# Designing a minibinder for a DUF2116 zinc-ribbon protein

A surface that mixes greasy and charged side chains poses a double problem: a binder must bury the nonpolar groups without stranding polar ones away from water. Here that surface spans helix, loop and strand in a DUF2116 family Zn-ribbon domain-containing protein from a Lentimicrobiaceae bacterium.

Target sequence: MSSQINLKRRCCFCGTELYGRADKKFCDDNCRNNYHYRIRLKDNDDLVIKMVNSTLLKCRETLKTLCLGQKKIVEKKLLDDRHFDYELMTNVYKTKGESEYRVVYDYAYKILNDDEVLILKFVK

Starting binder, 81 residues in three helices: DELVERFIRELARLAFTLIAGFAFVRHSGEAAYQRRGAEYAYDFMRRIIENGLREGLISRDEYERLIRRAEELLEELRRAQ

Here is the predicted structure of the unmutated complex.
């Protein structure tokens, strides 16, 4: 009797005892597919949120990097090259002068024209 | 694929919620008729999926399957109009 058989290895999905190679984890392809499907179902509830959050955080990171903590006008191309998402934001802030700023957490920006974006740290 | 279908439907729901919540459609009033709701939802899904690939949250194979399903959903929404 080999030491592999004596270890009572079990299928990761159905729990049935496994025999054979030490690295065998599943009875067959069906059990392997069902196991991975079950894992991805659990992860999928969070994945959509994680991907949306990742996009928002990348936008905030881009604004922070380009303005370096100062109110700054930068080339729109610099945002475009970083795949900035102009349509995903956390808020819109209107000043009394009717200017609109798009807010991503603690940073904000305003598209001034086709080529320029004003970026600032948003403290309100 | 059931996982892909659930993922795409959740992204589509988020697209319409985020459009309303982030006020982007209100902001671009002069261009408000440039896109139909289906096209906007597809574009949202595509951008999120592309960022997911860039950030290593999904594999290239997952990206291709998700994009294909998003394109199919766009066509389904167009036909329902």

No affinity measurements support what follows; structures and binding outcomes alike are predictions. Each round changes the running best, initially the starting binder, and is compared with it.

## Round 1: E55I

E55I is predicted to weaken binding greatly. Binder Glu55, on helix 2, forms a salt bridge with target Lys58. Isoleucine cannot pair with that charge, which may explain why the variant has no reliable docking position.

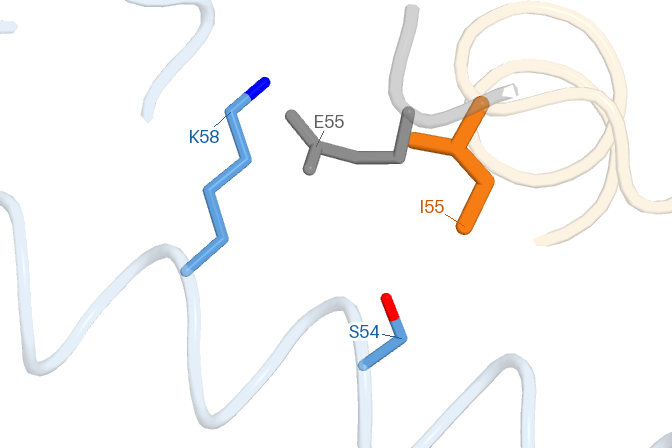
E55I near target Ser54 and Lys58, with the old side chain gray, the new one orange and target residues blue. Here and below, any dashes link polar atoms that lie close in one sampled model; some don't hold up in repeat predictions, and the text doesn't count them.

## Round 2: F22D and N51W

Together, F22D and N51W sharply weaken predicted binding. Binder Phe22, on helix 1, rests against target Met89, while Asn51, on helix 2, hydrogen-bonds to target Ser54 and Thr55. A charge replaces a greasy ring and a bulky ring replaces a small amide. Either could account for the uncertain pose.

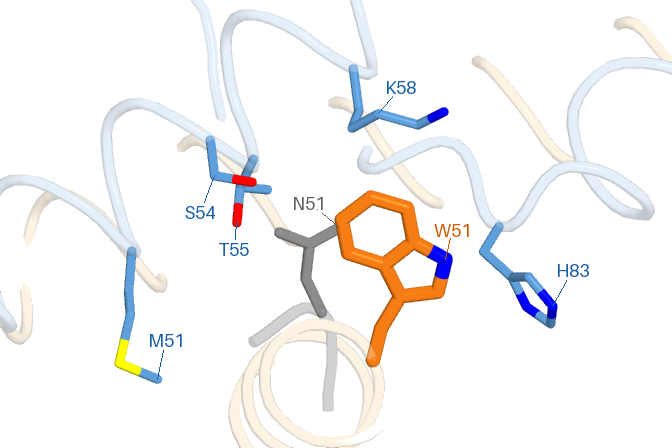
N51W, laid onto the earlier pose, among target Met51, Ser54 and Thr55.

## Round 3: F22V and F44D

F22V with F44D is also expected to weaken binding greatly. Valine shortens the binder's reach toward target Met89, and aspartate puts charge on helix 2 where Phe44 grazes target Val52 and Leu88. Both plausibly reduce nonpolar burial, but no dependable pose emerges to distinguish them.

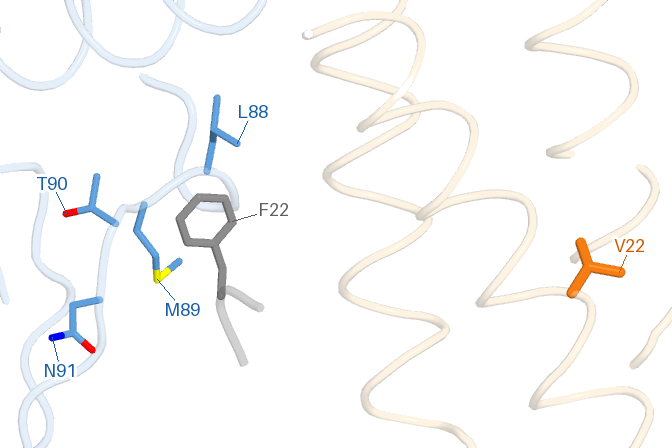
F22V, laid onto the earlier pose, near target Leu88, Met89 and Asn91.

## Round 4: F24L and R54K

Predicted binding weakens with F24L and R54K. Binder Phe24, in a loop, has no consistent partner, whereas Arg54, on helix 2, lies against target His83. Lysine keeps the charge but lacks arginine's flat guanidinium group. The variant's placement is uncertain, and neither change can be singled out.

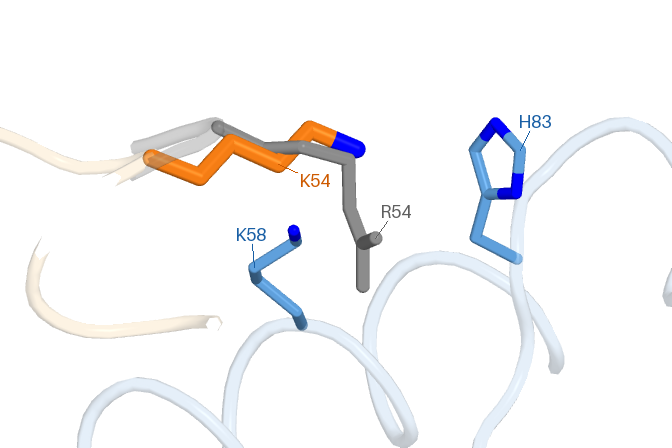
R54K beside target Lys58 and His83.

## Round 5: N51S

N51S is predicted to weaken binding. Serine keeps the hydrogen bond to target Thr55 but loses the one to Ser54, along with the close fit against Thr55. Asparagine seems to have the length and polar groups to serve both.

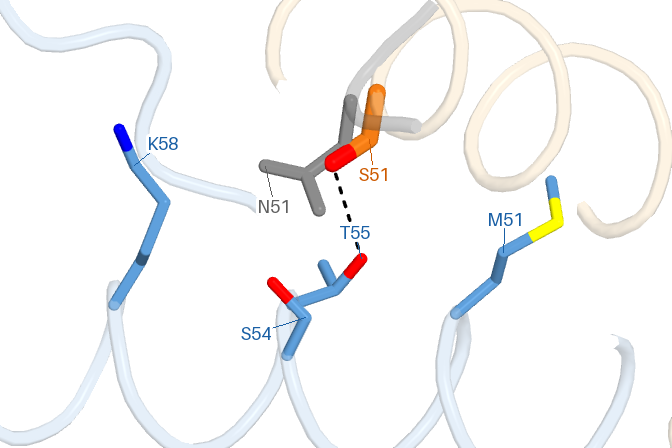
N51S near target Ser54 and Thr55.

## Round 6: V4A

V4A is predicted to strengthen binding greatly and becomes the running best. Neither residue at this helix 1 position steadily touches the target. However, neighboring binder Leu3 gains contact and a backbone hydrogen bond with target Asn44, while binder Glu62 loses its salt bridge to target Arg40. Alanine, small and helix-favoring, may let the helix's first turn settle closer.

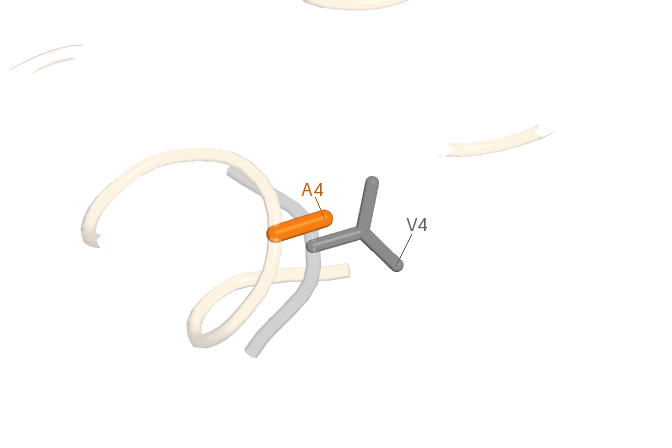
V4A, with no target residue close enough to draw.

## Round 7: F22Y

F22Y causes a large drop in predicted binding. Tyrosine adds only a hydroxyl, yet the ring leaves target Met89, and contact gained between binder Leu14 and target Val52 does not compensate. The hydroxyl may be costly to accommodate here.

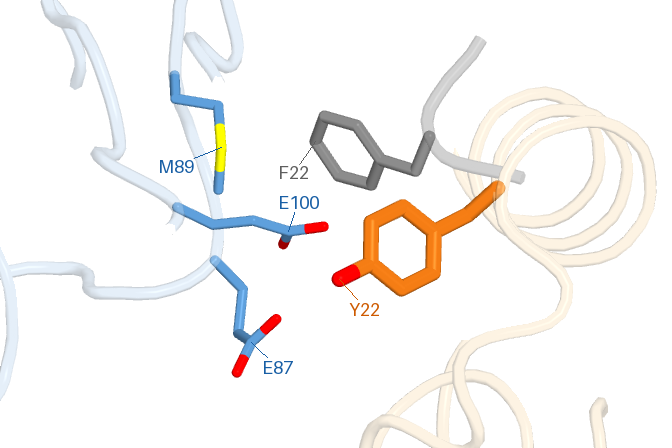
F22Y near target Glu87, Met89 and Glu100.

## Round 8: G21R and F22Y

Combining G21R with F22Y is predicted to weaken binding severely. On helix 1, Arg21 hydrogen-bonds to target Asn91 and the Thr90 backbone, where glycine had no steady contact. But Tyr22 abandons target Met89 and only brushes Arg102, and binder Glu10 loses target Val48. The new bonds apparently cannot rescue F22Y.

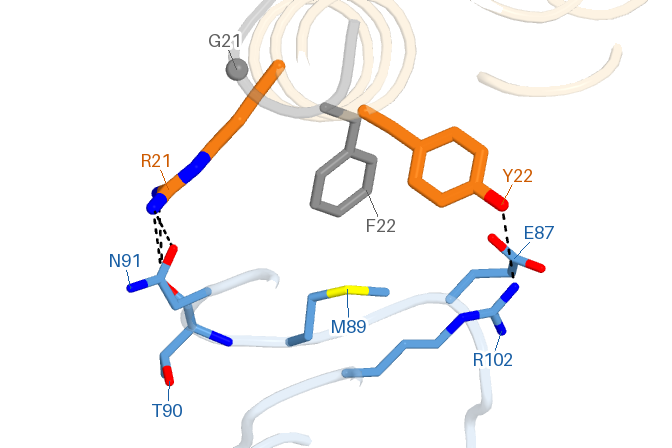
G21R and F22Y near target Met89, Thr90, Asn91 and Arg102.

## Round 9: G21R

Alone, G21R weakens predicted binding. This time the arginine finds no lasting partner. Binder Leu14 meets target Val52 and the Glu62 salt bridge returns, but binder Glu2 loses its hydrogen bond to target Tyr37, and Leu3 releases target Asn44. Loosening the start of helix 1 seems to outweigh the gains.

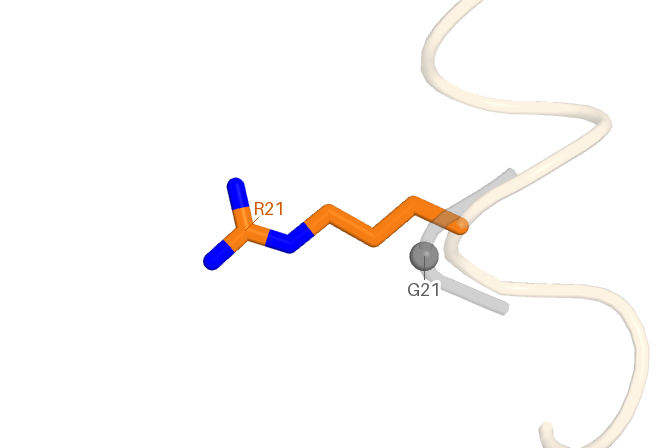
G21R, with no target residue within drawing range.

## Round 10: E10K and F22S

E10K and F22S together are expected to weaken binding. On helix 1, Lys10 trades glutamate's contact with target Val48 for a salt bridge to Asp45, while little Ser22 no longer reaches Met89. The binder shifts, losing its hold on target Tyr37 and Asn44. The separate effects remain unknown.

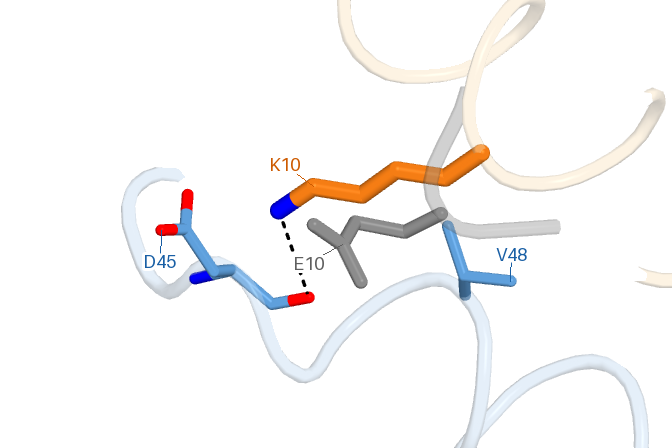
E10K beside target Asp45 and Val48.

## Round 11: L74R

L74R leaves predicted binding essentially unchanged and is not kept. Neither side chain at this helix 3 position engages the target, which probably explains why a new charge matters so little.

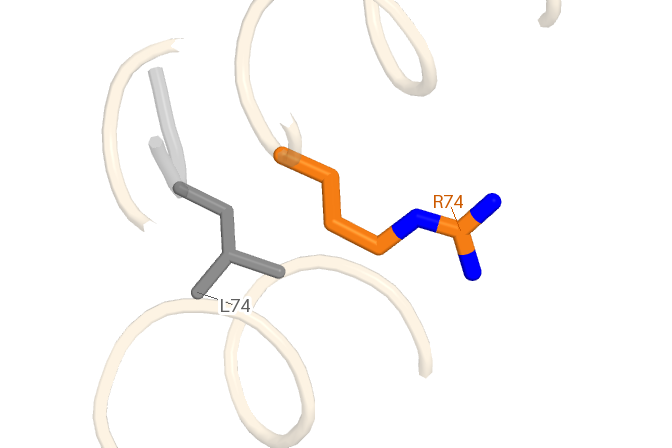
L74R, with no target residue near enough to show.

## Round 12: E2D and R35K

Although both preserve charge, E2D and R35K are predicted to weaken binding greatly. The shorter Asp2 loses the hydrogen bond to target Tyr37, and binder Leu3 and Arg6 lose contact with target Asn44 and Leu41, respectively. Binder position 35, on helix 2, has no steady partner either way. This points toward E2D without isolating it.

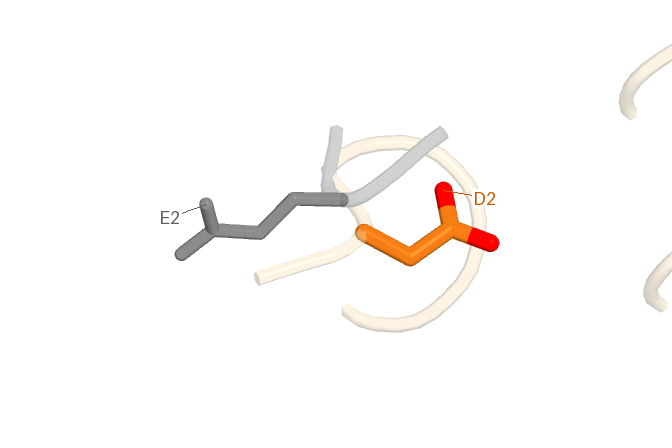
E2D, with the old binder laid onto the new pose and no target residue close enough to draw.

## Round 13: G21R and G37A

G21R with G37A is predicted to strengthen binding, and both join V4A in the running best. Arg21 only skims target Thr90 and Asn91, and Ala37, on helix 2, makes no steady target contact. Elsewhere, binder Leu14, Phe24 and Tyr40 gain contacts with target Val52, Met89 and Glu87, respectively.

Comparison with round 9 shows that G37A makes the difference when Arg21 is present, perhaps by stiffening helix 2. G37A alone is untested.

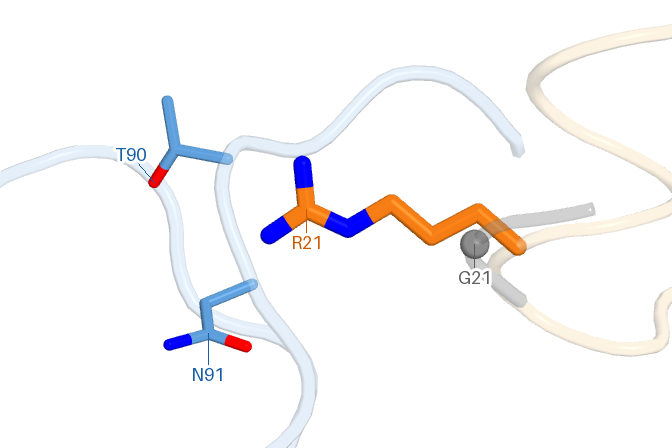
G21R near target Thr90 and Asn91.

## Round 14: L18Q

With L18Q, predicted binding weakens sharply. Leu18, on helix 1, lightly touches target Glu87 and Leu88; glutamine lightly touches Leu88 and Met89. Farther away, binder Leu3, Leu14 and Leu57 lose target Asn44, Val52 and Lys50, respectively. Leucine may support the binder's seating in a way that a polar amide cannot.

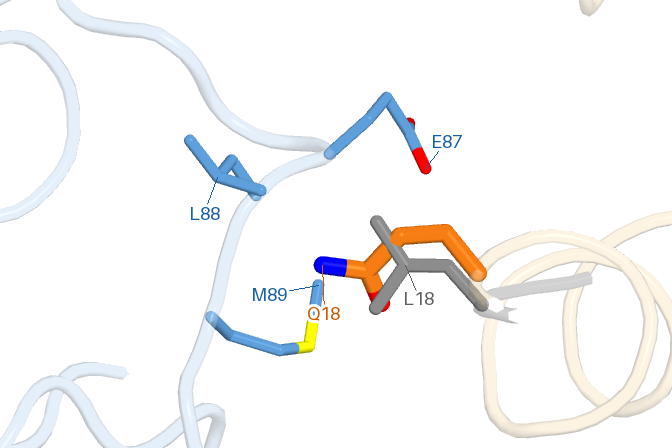
L18Q near target Glu87, Leu88 and Met89.

## Round 15: A20R

A20R makes no appreciable difference to predicted binding, so the running best stands. This helix 1 position has no steady target contact before or after, and arginine presumably finds room in solvent.

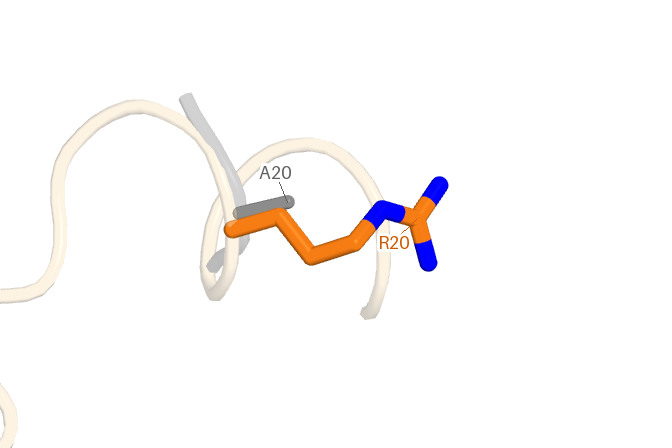
A20R, with no target residue close enough to appear.

## Round 16: L18Q and F22Y

The pair L18Q and F22Y is predicted to weaken binding. Gln18 remains marginal, and binder Leu14 again loses target Val52. Here Tyr22 keeps phenylalanine's contacts with target Met89, Asn91 and Val92 and hydrogen-bonds to the Thr90 backbone. The setback is smaller than with L18Q alone, suggesting that tyrosine's cost depends on whether its hydroxyl finds a partner.

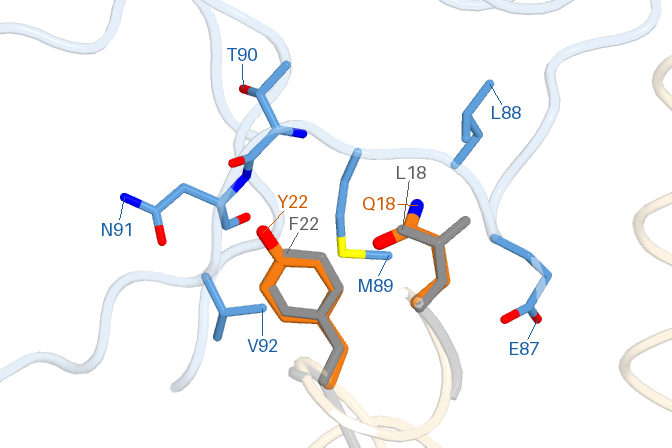
L18Q and F22Y near target Leu88, Met89, Thr90, Asn91 and Val92.

## Round 17: R26E and I58L

A large weakening of binding is predicted for R26E with I58L, both in binder loops. Glu26 removes a like-charge encounter with target Lys94 but forms no salt bridge, and Leu58 retains isoleucine's contact with target Met51. These local contacts do not explain the result.

Elsewhere, binder Leu3 exchanges target Asn44 for Arg38, binder Phe7 replaces Arg6 against target Leu41, and the binder Leu57 backbone hydrogen-bonds to target Arg40. Either change might drive this rearrangement.

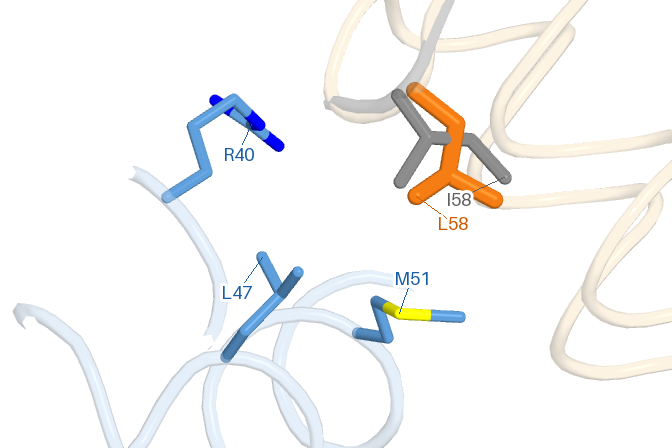
I58L near target Arg40, Leu47 and Met51, with the old binder laid onto the new pose.

## Round 18: L3F

L3F is expected to weaken binding. Binder Leu3 nestles among target Arg40, Leu41 and Asn44; phenylalanine instead meets Tyr37, Leu41 and Leu47, forfeiting the backbone hydrogen bond to Asn44. Binder Arg6 and Leu11 lose target Leu41 and Val48, respectively, and binder Glu10 approaches the like-charged target Asp45. The larger ring probably displaces helix 1.

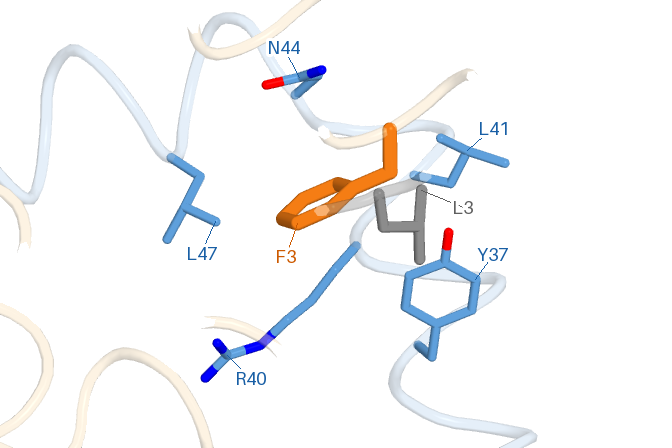
L3F among target Tyr37, Arg40, Leu41, Asn44 and Leu47.

## The resulting design

The best design carries V4A, G21R and G37A. Its interface is confidently modelled, and it is predicted to bind far more strongly than the starting binder.

Final sequence: DELAERFIRELARLAFTLIARFAFVRHSGEAAYQRRAAEYAYDFMRRIIENGLREGLISRDEYERLIRRAEELLEELRRAQ

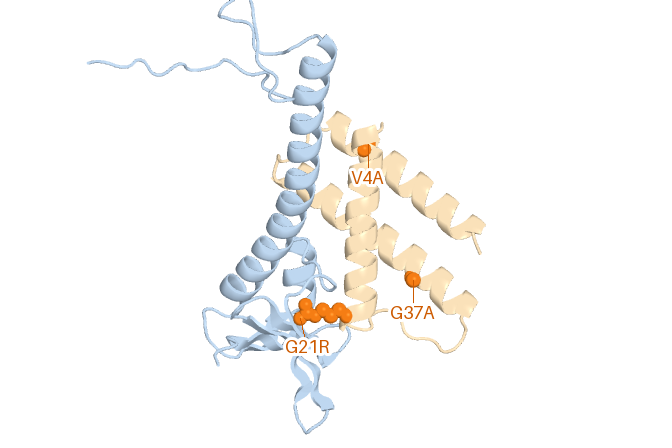
The final complex, with the target pale blue, the binder pale orange and side chains that differ from the start as orange spheres.

## What this target wants

The predictions favor nonpolar cover for target Leu47, Val48, Met51 and Val52, supplied by binder Phe7, Leu11, Leu14, Ile48, Leu57 and Ile58, although most of these are untested. Near target Leu88 and Met89, they favor binder Leu18 and Phe22, with Phe24 and Phe44 adding contact.

Around this patch, the modelled interface pairs binder Glu2 with target Tyr37, Leu3 with Asn44, Asn51 with Ser54 and Thr55, and Glu55 with Lys58. Binder Arg6 and Arg47 form salt bridges to target Asp45 and Asp85. Alanine is favored at binder position 4, and at 37 alongside Arg21, probably through indirect effects on the helices.

The predictions argue against a bulky ring at binder position 3, a polar amide at 18, a shorter side chain at 51 and loss of the acid at 55. Above all, they discourage trading the fit of helix 1 for a new hydrogen bond or salt bridge elsewhere.